Designing an antibody Fv against a YahF/FdrA-like protein

The target is a YahF/FdrA-like protein from Enterobacteriaceae: MSIRIVVKKNTYFDSVSLMSISTRANKLDGVEQAFVAMATEMNKGVLKNLGLLTPELEEAKSGDLMIVIKGASEAANDQTLVAIEDLFTHKEQGGSMKRAMPRLPVRRSMFLTATWR

The starting heavy chain (HC) and light chain (LC), each numbered sequentially, are: VH: EVQLQQPGPVLVKPGASVRMSCKASGYTFTDHLMNWVKQSHGKSLEWIGIIDPEDGETKYNQKFKGKATLTVDTSSSTAYMELNSLTSEDSAVYYCTRDDDNPFGAYVFQYWGQGTSVTVSS VL: DVVLTQTPLSLPVNIGDQASISCKSTKSLLFFYGLNLLDWYLQKPGQSPQLLIYLDLLRLSGVPDRFSGSGSGTDFTLKISRVEAEDLGVYYCFQNKEGATFGSGTKLEIK

Predicted structure:
């Protein structure tokens, strides 16, 4: 097993988008675990629980994007990283620039699909 | 340091309305959603609703639709909740709490105001 | 609808005792990475609630390691290995997988 870590400085995506990307990445061949999230304290806590938190990741600031891949090989991790980048590209079709600062997204996960009584 | 400042106790008459504030400091107000929570005396906590300060979009617990109205004033970094048509069932402590993002899109309430006690009395 | 039932409702202890608080959910709270969407809060007398544990087992920064969470989809436990006076208050579990609901509360108090 091989671990790939990429920290993209000042790169924001909303948590719904990152959860979707993480879900798709975890289903790819050769991936044991994939974690794509902003570098918040709580997200680092998740990485620590998974045994994937490294000093490089600990130094990331809350406005940074973390991409962490535990895969079968370095070659598998290269392919996974390309696939993750492609998922970001499809999300941004229409020419939008990535934002440099974090923005709290509108929460649409379970609350948007749930009926409140 | 993140702080949510709420006013002290309020005594109101049945049938009236009350509007309470939650002044945020120590962070960029529009970067985090704001939640409101009710705690009735001797009862557990109930989630009321959430507001996005960036565009004013809201969602409510169905129990509180028509009872509570959430608004924001971004120029003063202040969230507001108005309760209408007050009855004794509305007597409670009301908290604002900042929503912190996590990788699952699930809400986590790390920072709370000190609460505003509302007493509805004839 | 998800209902969270806590036991006991009141838990008298001596300082230095171990304490154990149960939270049961009517539906599974299991989510990605083997984590559960269940949090633990403490409300000390006269204070607002404070977050202790998120995602079932992760301590918030600054929370003492005498607090530990564990669970399995529907059954969750908060343990305090050695109760201190500052730990007294009401403990609530909270789920946000389906809606947002708090447990009934467990009051930790001196015998």
């Amino acid at each position: 097993m091989s671990i790939r870590i990429v920290v993209k400085k000042n790169t924001y995506f909303d948590s719904v988008s990152l959860m979707s990307i993480s879900t798709r990445a975890n289903k790819l061949d050769g991936v044991e675990q994939a974690f794509v999230a902003m570098a918040t304290e709580m997200n680092k806590g998740v990485l620590k629980n998974l045994g994937l938190l490294t000093p490089e990741l600990e130094e990331a600031k809350s406005g940074d994007l973390m991409i962490v891949i535990k895969g079968a090989s370095e070659a598998a991790n290269d392919q996974t990283l390309v696939a993750i980048e492609d998922l970001f590209t499809h999300k941004e079709q229409g020419g939008s620039m990535k934002r440099a600062m974090p923005r709290l997204p509108v929460r649409r996960s379970m609350f948007l699909t749930a009926t409140w009584r | 340091e993140v702080q949510l400042q709420q006013p002290g106790p309020v005594l109101v008459k049945p049938g009236a309305s009350v509007r309470m504030s939650c002044k945020a400091s120590g962070y960029t107000f529009t970067d985090h959603l704001m939640n409101w929570v009710k705690q009735s005396h001797g009862k557990s906590l109930e989630w009321i609703g959430i507001i996005d300060p960036e565009d004013g979009e809201t969602k409510y617990n169905q129990k509180f639709k028509g009872k509570a109205t959430l608004t924001v004033d971004t120029s003063s970094s202040t969230a507001y909740m108005e309760l209408n048509s007050l009855t004794s069932e509305d007597s409670a402590v009301y908290y604002c709490t900042r929503d912190d993002d996590n990788p699952f899109g699930a809400y986590v309430f790390q920072y709370w105001g000190q609460g505003t006690s509302v007493t509805v009395s004839s | 609808d998800v209902v969270l039932t806590q036991t006991p409702l009141s838990l008298p202890v001596n300082i230095g005792d171990q304490a154990s608080i149960s939270c049961k959910s009517t539906k599974s709270l299991l989510f990605f990475y083997g984590l559960n969407l269940l949090d633990w809060y403490l409300q000390k007398p006269g204070q607002s609630p404070q977050l202790l544990i998120y995602l079932d087992l992760l301590r918030l920064s600054g929370v003492p390691d005498r607090f530990s969470g564990s669970g399995s989809g529907t059954d969750f436990t908060l343990k305090i290995s050695r109760v201190e006076a500052e730990d007294l208050g009401v403990y609530y579990c909270f789920q946000n997988k389906e809606g947002a609901t708090f447990g009934s509360g467990t009051k930790l108090e001196i015998k």

All structures and binding effects here are computed, not measured, and may be mistaken.

LC Tyr54 rests against target Met42 and hydrogen-bonds to its backbone, while LC Leu55 grazes Val46. Is LC Y54N/L55I a stronger binder than the starting sequence?

Prediction: No, much weaker. The model finds no reliable placement for it. Asparagine probably lacks tyrosine's reach and flat surface, though either substitution could be responsible.

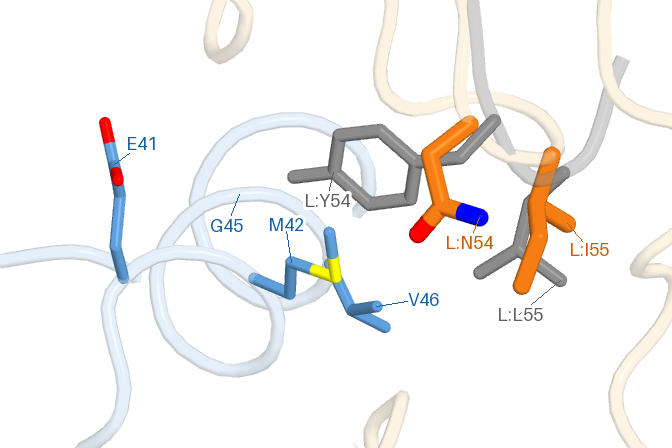
LC Y54N/L55I overlaid on the parent pose near target Met42 and Val46, with old side chains gray, new ones orange and target residues blue. Here and below, any dashes link polar atoms that lie close in one sampled model; the discussion ignores those that don't recur across predictions.

Consider HC A106G with LC Y33L. HC Ala106 brushes target Arg107, while LC Tyr33 hydrogen-bonds to Asn26 and the Ala34 backbone and lies against Phe35 and Leu50. Does the pair raise, lower or preserve binding?

Prediction: Lowers it sharply, leaving the binding mode uncertain. Leucine cannot make the tyrosine's side-chain hydrogen bonds, but the added glycine may also matter.

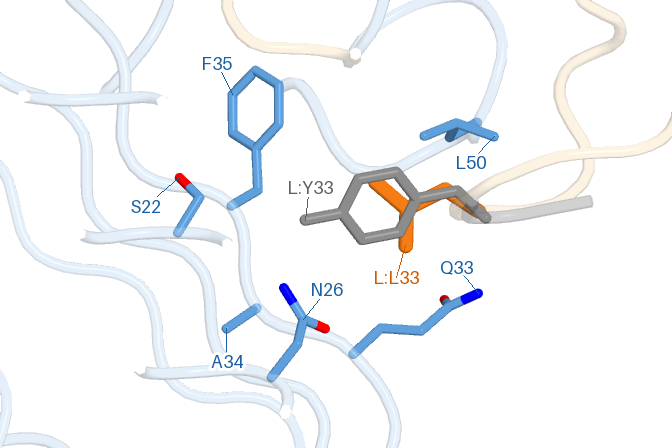
LC Y33L near target Asn26, Ala34, Phe35 and Leu50.

What is the verdict on LC Y33L alone, replacing the same tyrosine between target Asn26 and Phe35?

Prediction: Strongly detrimental, again without a dependable pose. This substitution suffices for the loss, suggesting that the site needs a ring and hydroxyl rather than just a hydrophobic side chain.

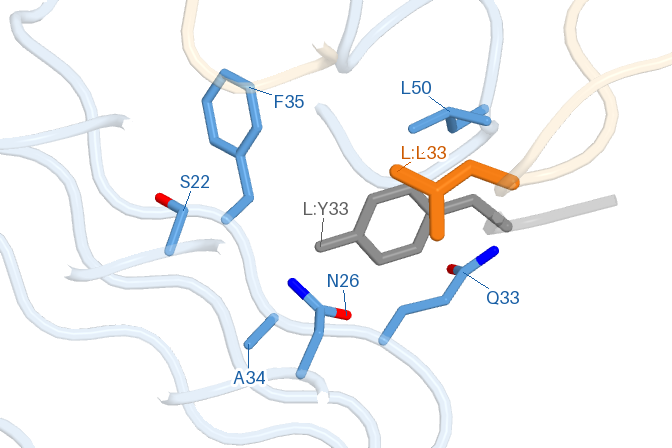
LC Y33L beside target Ser22, Asn26, Ala34 and Phe35.

LC Ala100, in CDR-L3, makes marginal contact with target Trp116. What happens to binding with LC A100P?

Prediction: It improves, and this becomes the parent sequence. The Fv shifts and the proline settles against Trp116, while HC His32 leaves target Leu104. Proline's ring suits an aromatic face and may also stiffen the loop.

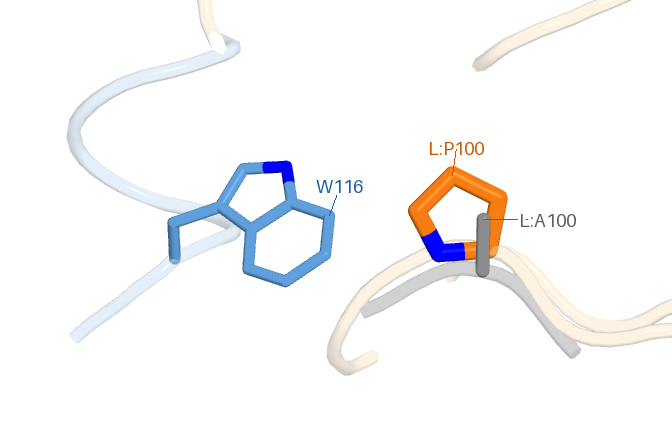
LC A100P beside target Trp116, with the old binder overlaid on the new pose.

HC Leu33 now skims target Arg108 and Ser109, and LC Gly99 skims Trp116. Does HC L33D with LC G99A retain, exceed or fall short of the parent's binding?

Prediction: Falls far short, with no convincing complex. Such faint contacts explain little. The loop may need glycine before its new proline, but neither substitution is isolated.

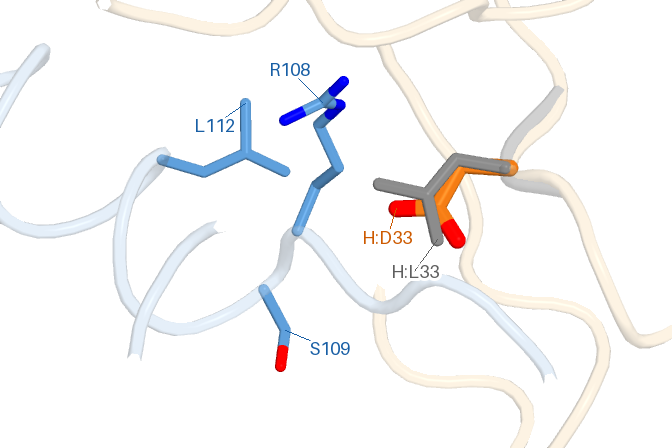
HC L33D overlaid on the parent pose near target Arg108, Ser109 and Leu112.

HC Asn102 lightly touches target Ser15 and Asn43, and LC Leu58 sits against Val46 and Asn49. Is HC N102D with LC L58V a stronger binder than the parent sequence?

Prediction: No, weaker. The aspartate keeps the same light contacts, while the valine meets Gly45 and Asn49. In the shifted pose HC Tyr107 gains target Pro105, but both LC Leu35 and position 58 lose Val46. Uncovering that hydrophobic residue may be the cost.

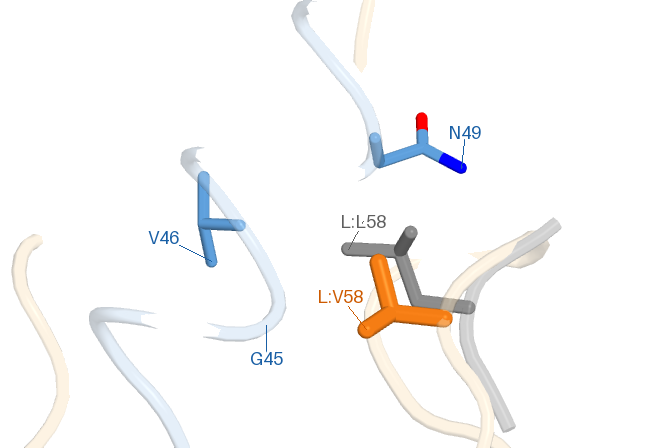
LC L58V near target Gly45, Val46 and Asn49.

Consider HC P103M with LC K97Y. HC Pro103, in CDR-H3, lies against target Phe35 and Asn43, and LC Lys97 has no consistent partner. Does the pair raise, lower or preserve binding?

Prediction: Raises it, and both are carried forward. The pose adjusts, and the methionine keeps both contacts while adding a backbone hydrogen bond to Asn43. The tyrosine only grazes target Thr113. Replacing proline frees a backbone NH, a plausible source of the gain, although the two substitutions are not separated.

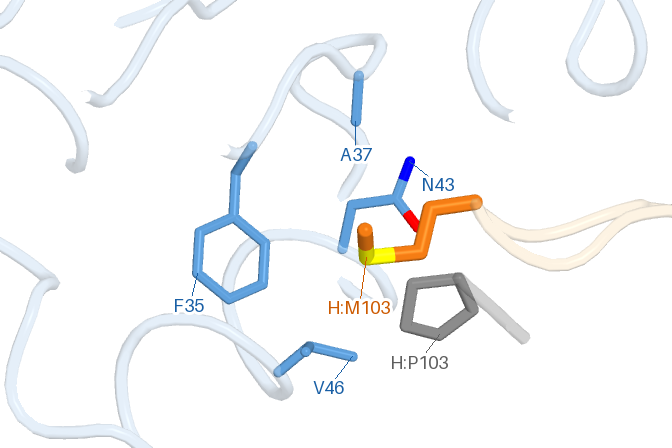
HC P103M among target Phe35, Ala37, Asn43 and Val46.

HC Gly105 brushes target Ser15 and Arg108, and LC Phe31 leans on Met19. What is the verdict on HC G105W with LC F31W?

Prediction: Detrimental. HC Trp105 reaches target Val46, but LC Trp31 has no lasting contact. The pose changes, with HC Phe104 moving onto Phe35 and Ala37 as HC Met103 loses Phe35 and its hydrogen bond to Asn43. The added bulk seems to rearrange a loop that already fitted.

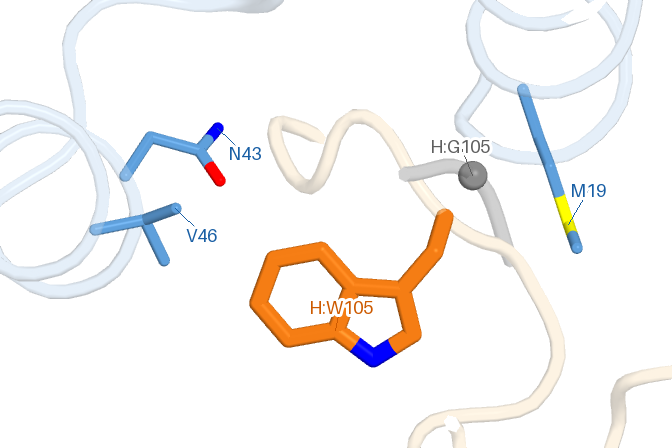
HC G105W near target Met19, Asn43 and Val46, with the old binder overlaid on the new pose.

What happens to binding with HC G105A alone, at that same glycine beside target Ser15 and Arg108?

Prediction: It gets weaker. The alanine holds no stable contact, and as the Fv moves, HC Phe104 gains target Val46 while LC Leu35 loses it. Since even a methyl group hurts, the loop may depend on glycine's size or backbone freedom.

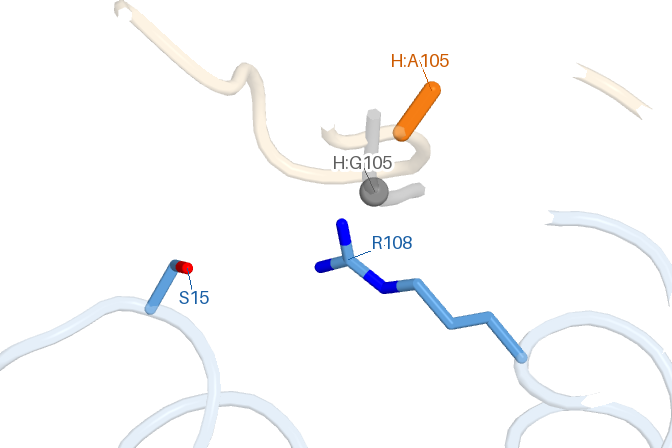
HC G105A near target Ser15 and Arg108.

HC Leu33 has no regular partner by now, while LC Phe32 covers target Met19 and Thr23. Does HC L33D with LC F32M retain, exceed or fall short of the parent's binding?

Prediction: Exceeds it, making this the parent sequence. In a shifted pose, the aspartate forms a salt bridge with target Arg103 and the methionine lies against Ser22. Charge pairing is a likely contributor, though the credit cannot be divided. HC L33D also appeared in an earlier losing design, so its partner substitution or the parent evidently matters.

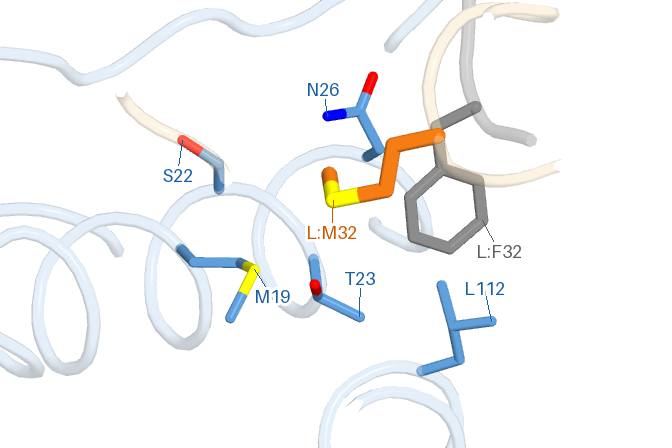
LC F32M near target Met19, Ser22 and Thr23.

HC Ile50 contacts target Leu104, and HC Asp101 hydrogen-bonds to Ser15. Is HC I50G/D101Y a stronger binder than the parent sequence?

Prediction: No, far weaker. The tyrosine hydrogen-bonds to target Tyr12 and touches Ser15 and Pro102, and HC Tyr107 bonds to the Leu104 backbone. However, the glycine contacts nothing, and HC Met103 no longer nestles against Asn43. The new contacts apparently cannot repay the lost packing and the removal of an acid near an arginine-rich stretch.

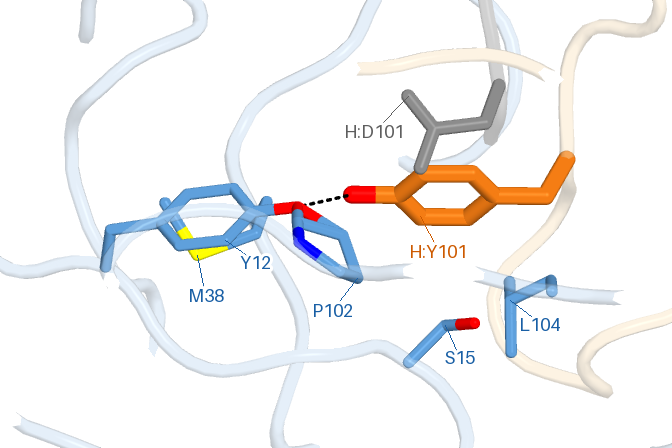
HC D101Y near target Tyr12, Ser15 and Pro102.

Consider HC G105H with LC Y33S. The glycine still skims target Ser15 and Arg108, and the tyrosine still bonds to Asn26 and Ala34 while covering Phe35 and Leu50. Does the pair raise, lower or preserve binding?

Prediction: Lowers it greatly, and no trustworthy pose emerges. Serine has a hydroxyl but probably cannot span the tyrosine's site, and histidine may crowd CDR-H3. Either could contribute.

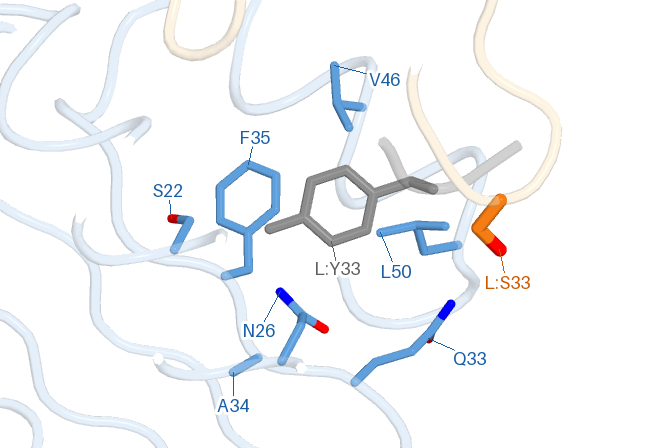
LC Y33S overlaid on the parent pose near target Asn26, Ala34, Phe35 and Leu50.

HC Tyr107 has no persistent target contact, and LC Leu35 rests on target Val46. What is the verdict on HC Y107D with LC L35E?

Prediction: Severely detrimental, with the complex left unresolved. Glutamate is a poor match for a hydrophobic valine, and the tyrosine may support the Fv's own structure. Both explanations remain inferences.

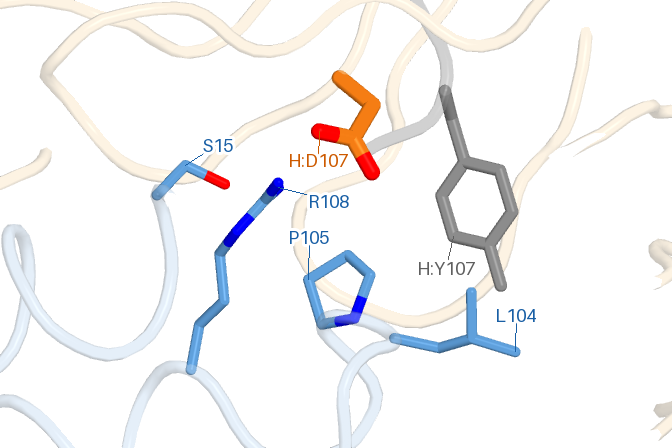
HC Y107D overlaid on the parent pose near target Leu104, Pro105 and Arg108.

LC Leu58 still lies against target Val46 and Asn49. What happens to binding with LC L58V alone?

Prediction: It weakens. The valine again trades Val46 for Gly45. With the accompanying shift, HC Met103 loses its packing against target Asn43 and Val46, and LC Phe31 leaves Leu112. Leucine's extra length appears to help seat the Fv on this helix.

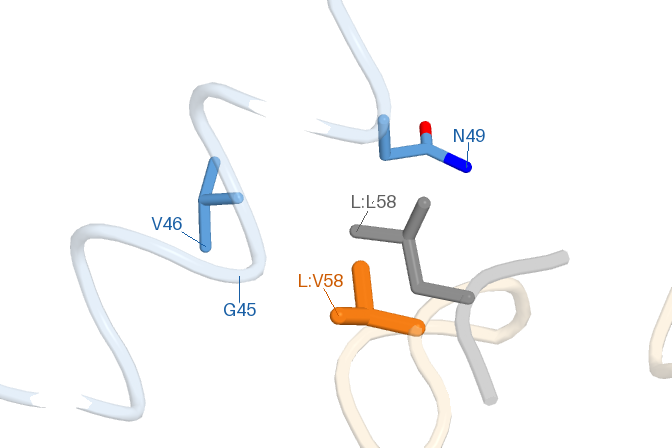
LC L58V beside target Gly45, Val46 and Asn49.

HC Gly105 remains in faint contact with target Ser15 and Arg108. In the current parent, does HC G105A retain, exceed or fall short of its binding?

Prediction: Falls short. The alanine only brushes target Phe111, and the altered pose takes HC Met103 off Val46. The preference for glycine seems to hold across parents.

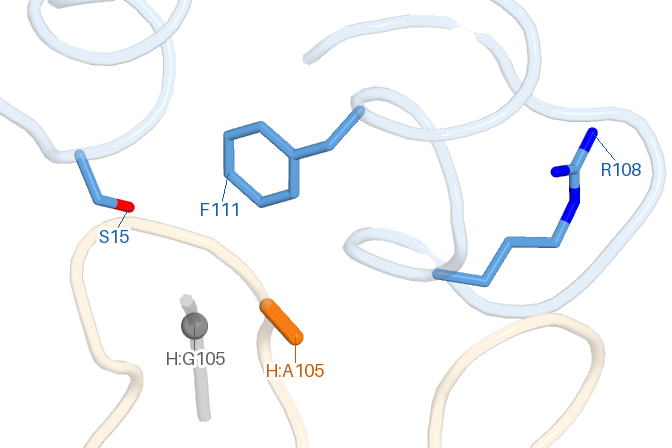
HC G105A near target Ser15, Arg108 and Phe111.

HC Lys59 lies along target Val106, and LC Tyr54 keeps its packing and hydrogen bond with Met42. Is HC K59P with LC Y54N a stronger binder than the parent sequence?

Prediction: No, much weaker. The proline just grazes target Arg103, and the asparagine loses hold of Met42. The Fv moves, bringing HC Asn102 onto Met42 and LC Leu58 onto Gly45, but HC Met103 leaves Ala37 and LC Phe31 leaves Leu112. Both designs with LC Y54N fare badly, which implicates the tyrosine's loss without isolating it.

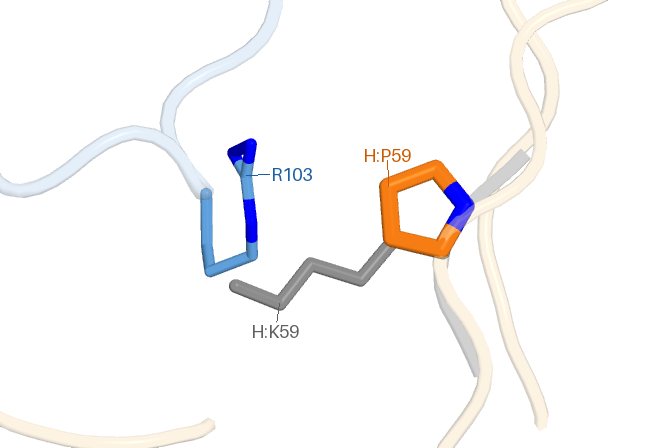
HC K59P near target Arg103, with the old binder overlaid on the new pose.

The best design combines HC L33D/P103M with LC F32M/K97Y/A100P. It is predicted to bind far better than the start, with moderate confidence in the modelled interface: VH: EVQLQQPGPVLVKPGASVRMSCKASGYTFTDHDMNWVKQSHGKSLEWIGIIDPEDGETKYNQKFKGKATLTVDTSSSTAYMELNSLTSEDSAVYYCTRDDDNMFGAYVFQYWGQGTSVTVSS VL: DVVLTQTPLSLPVNIGDQASISCKSTKSLLFMYGLNLLDWYLQKPGQSPQLLIYLDLLRLSGVPDRFSGSGSGTDFTLKISRVEAEDLGVYYCFQNYEGPTFGSGTKLEIK

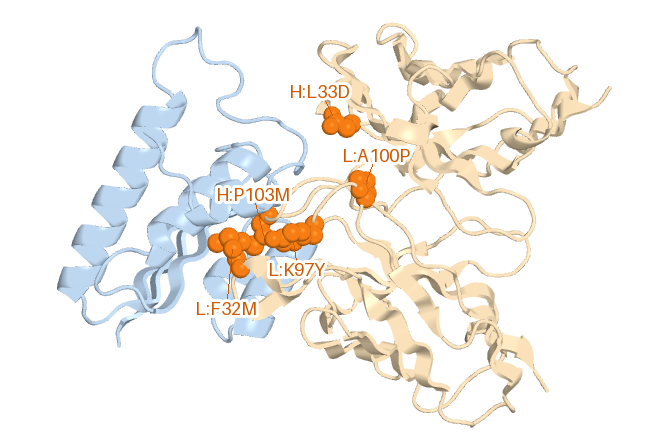
The final complex, with the target pale blue, the binder pale orange and side chains that differ from the start as orange spheres.

What does this target want from a binder? The predictions favor tyrosine at LC 33, bonding to target Asn26 and Ala34 while covering Phe35 and Leu50, and probably another at LC 54 against Met42. They favor hydrophobic cover for target Val46 from LC Leu35, LC Leu58 and HC Met103, whose backbone also bonds to Asn43.

The target's arginine-rich stretch appears to suit acids, with HC Asp33 pairing with Arg103 and HC Asp52 with Arg99 and Arg103. Nearby, HC Ile50 covers target Leu104, HC Asp101 bonds to Ser15, and LC Phe31 lies against Met19, Arg108 and Leu112. Proline is favored at LC 100, although its Trp116 contact is not evident in the final model.

The predictions argue against replacing the two LC tyrosines with smaller residues, shortening LC Leu58, adding any side chain at HC Gly105 and, less certainly, placing a charge against target Val46.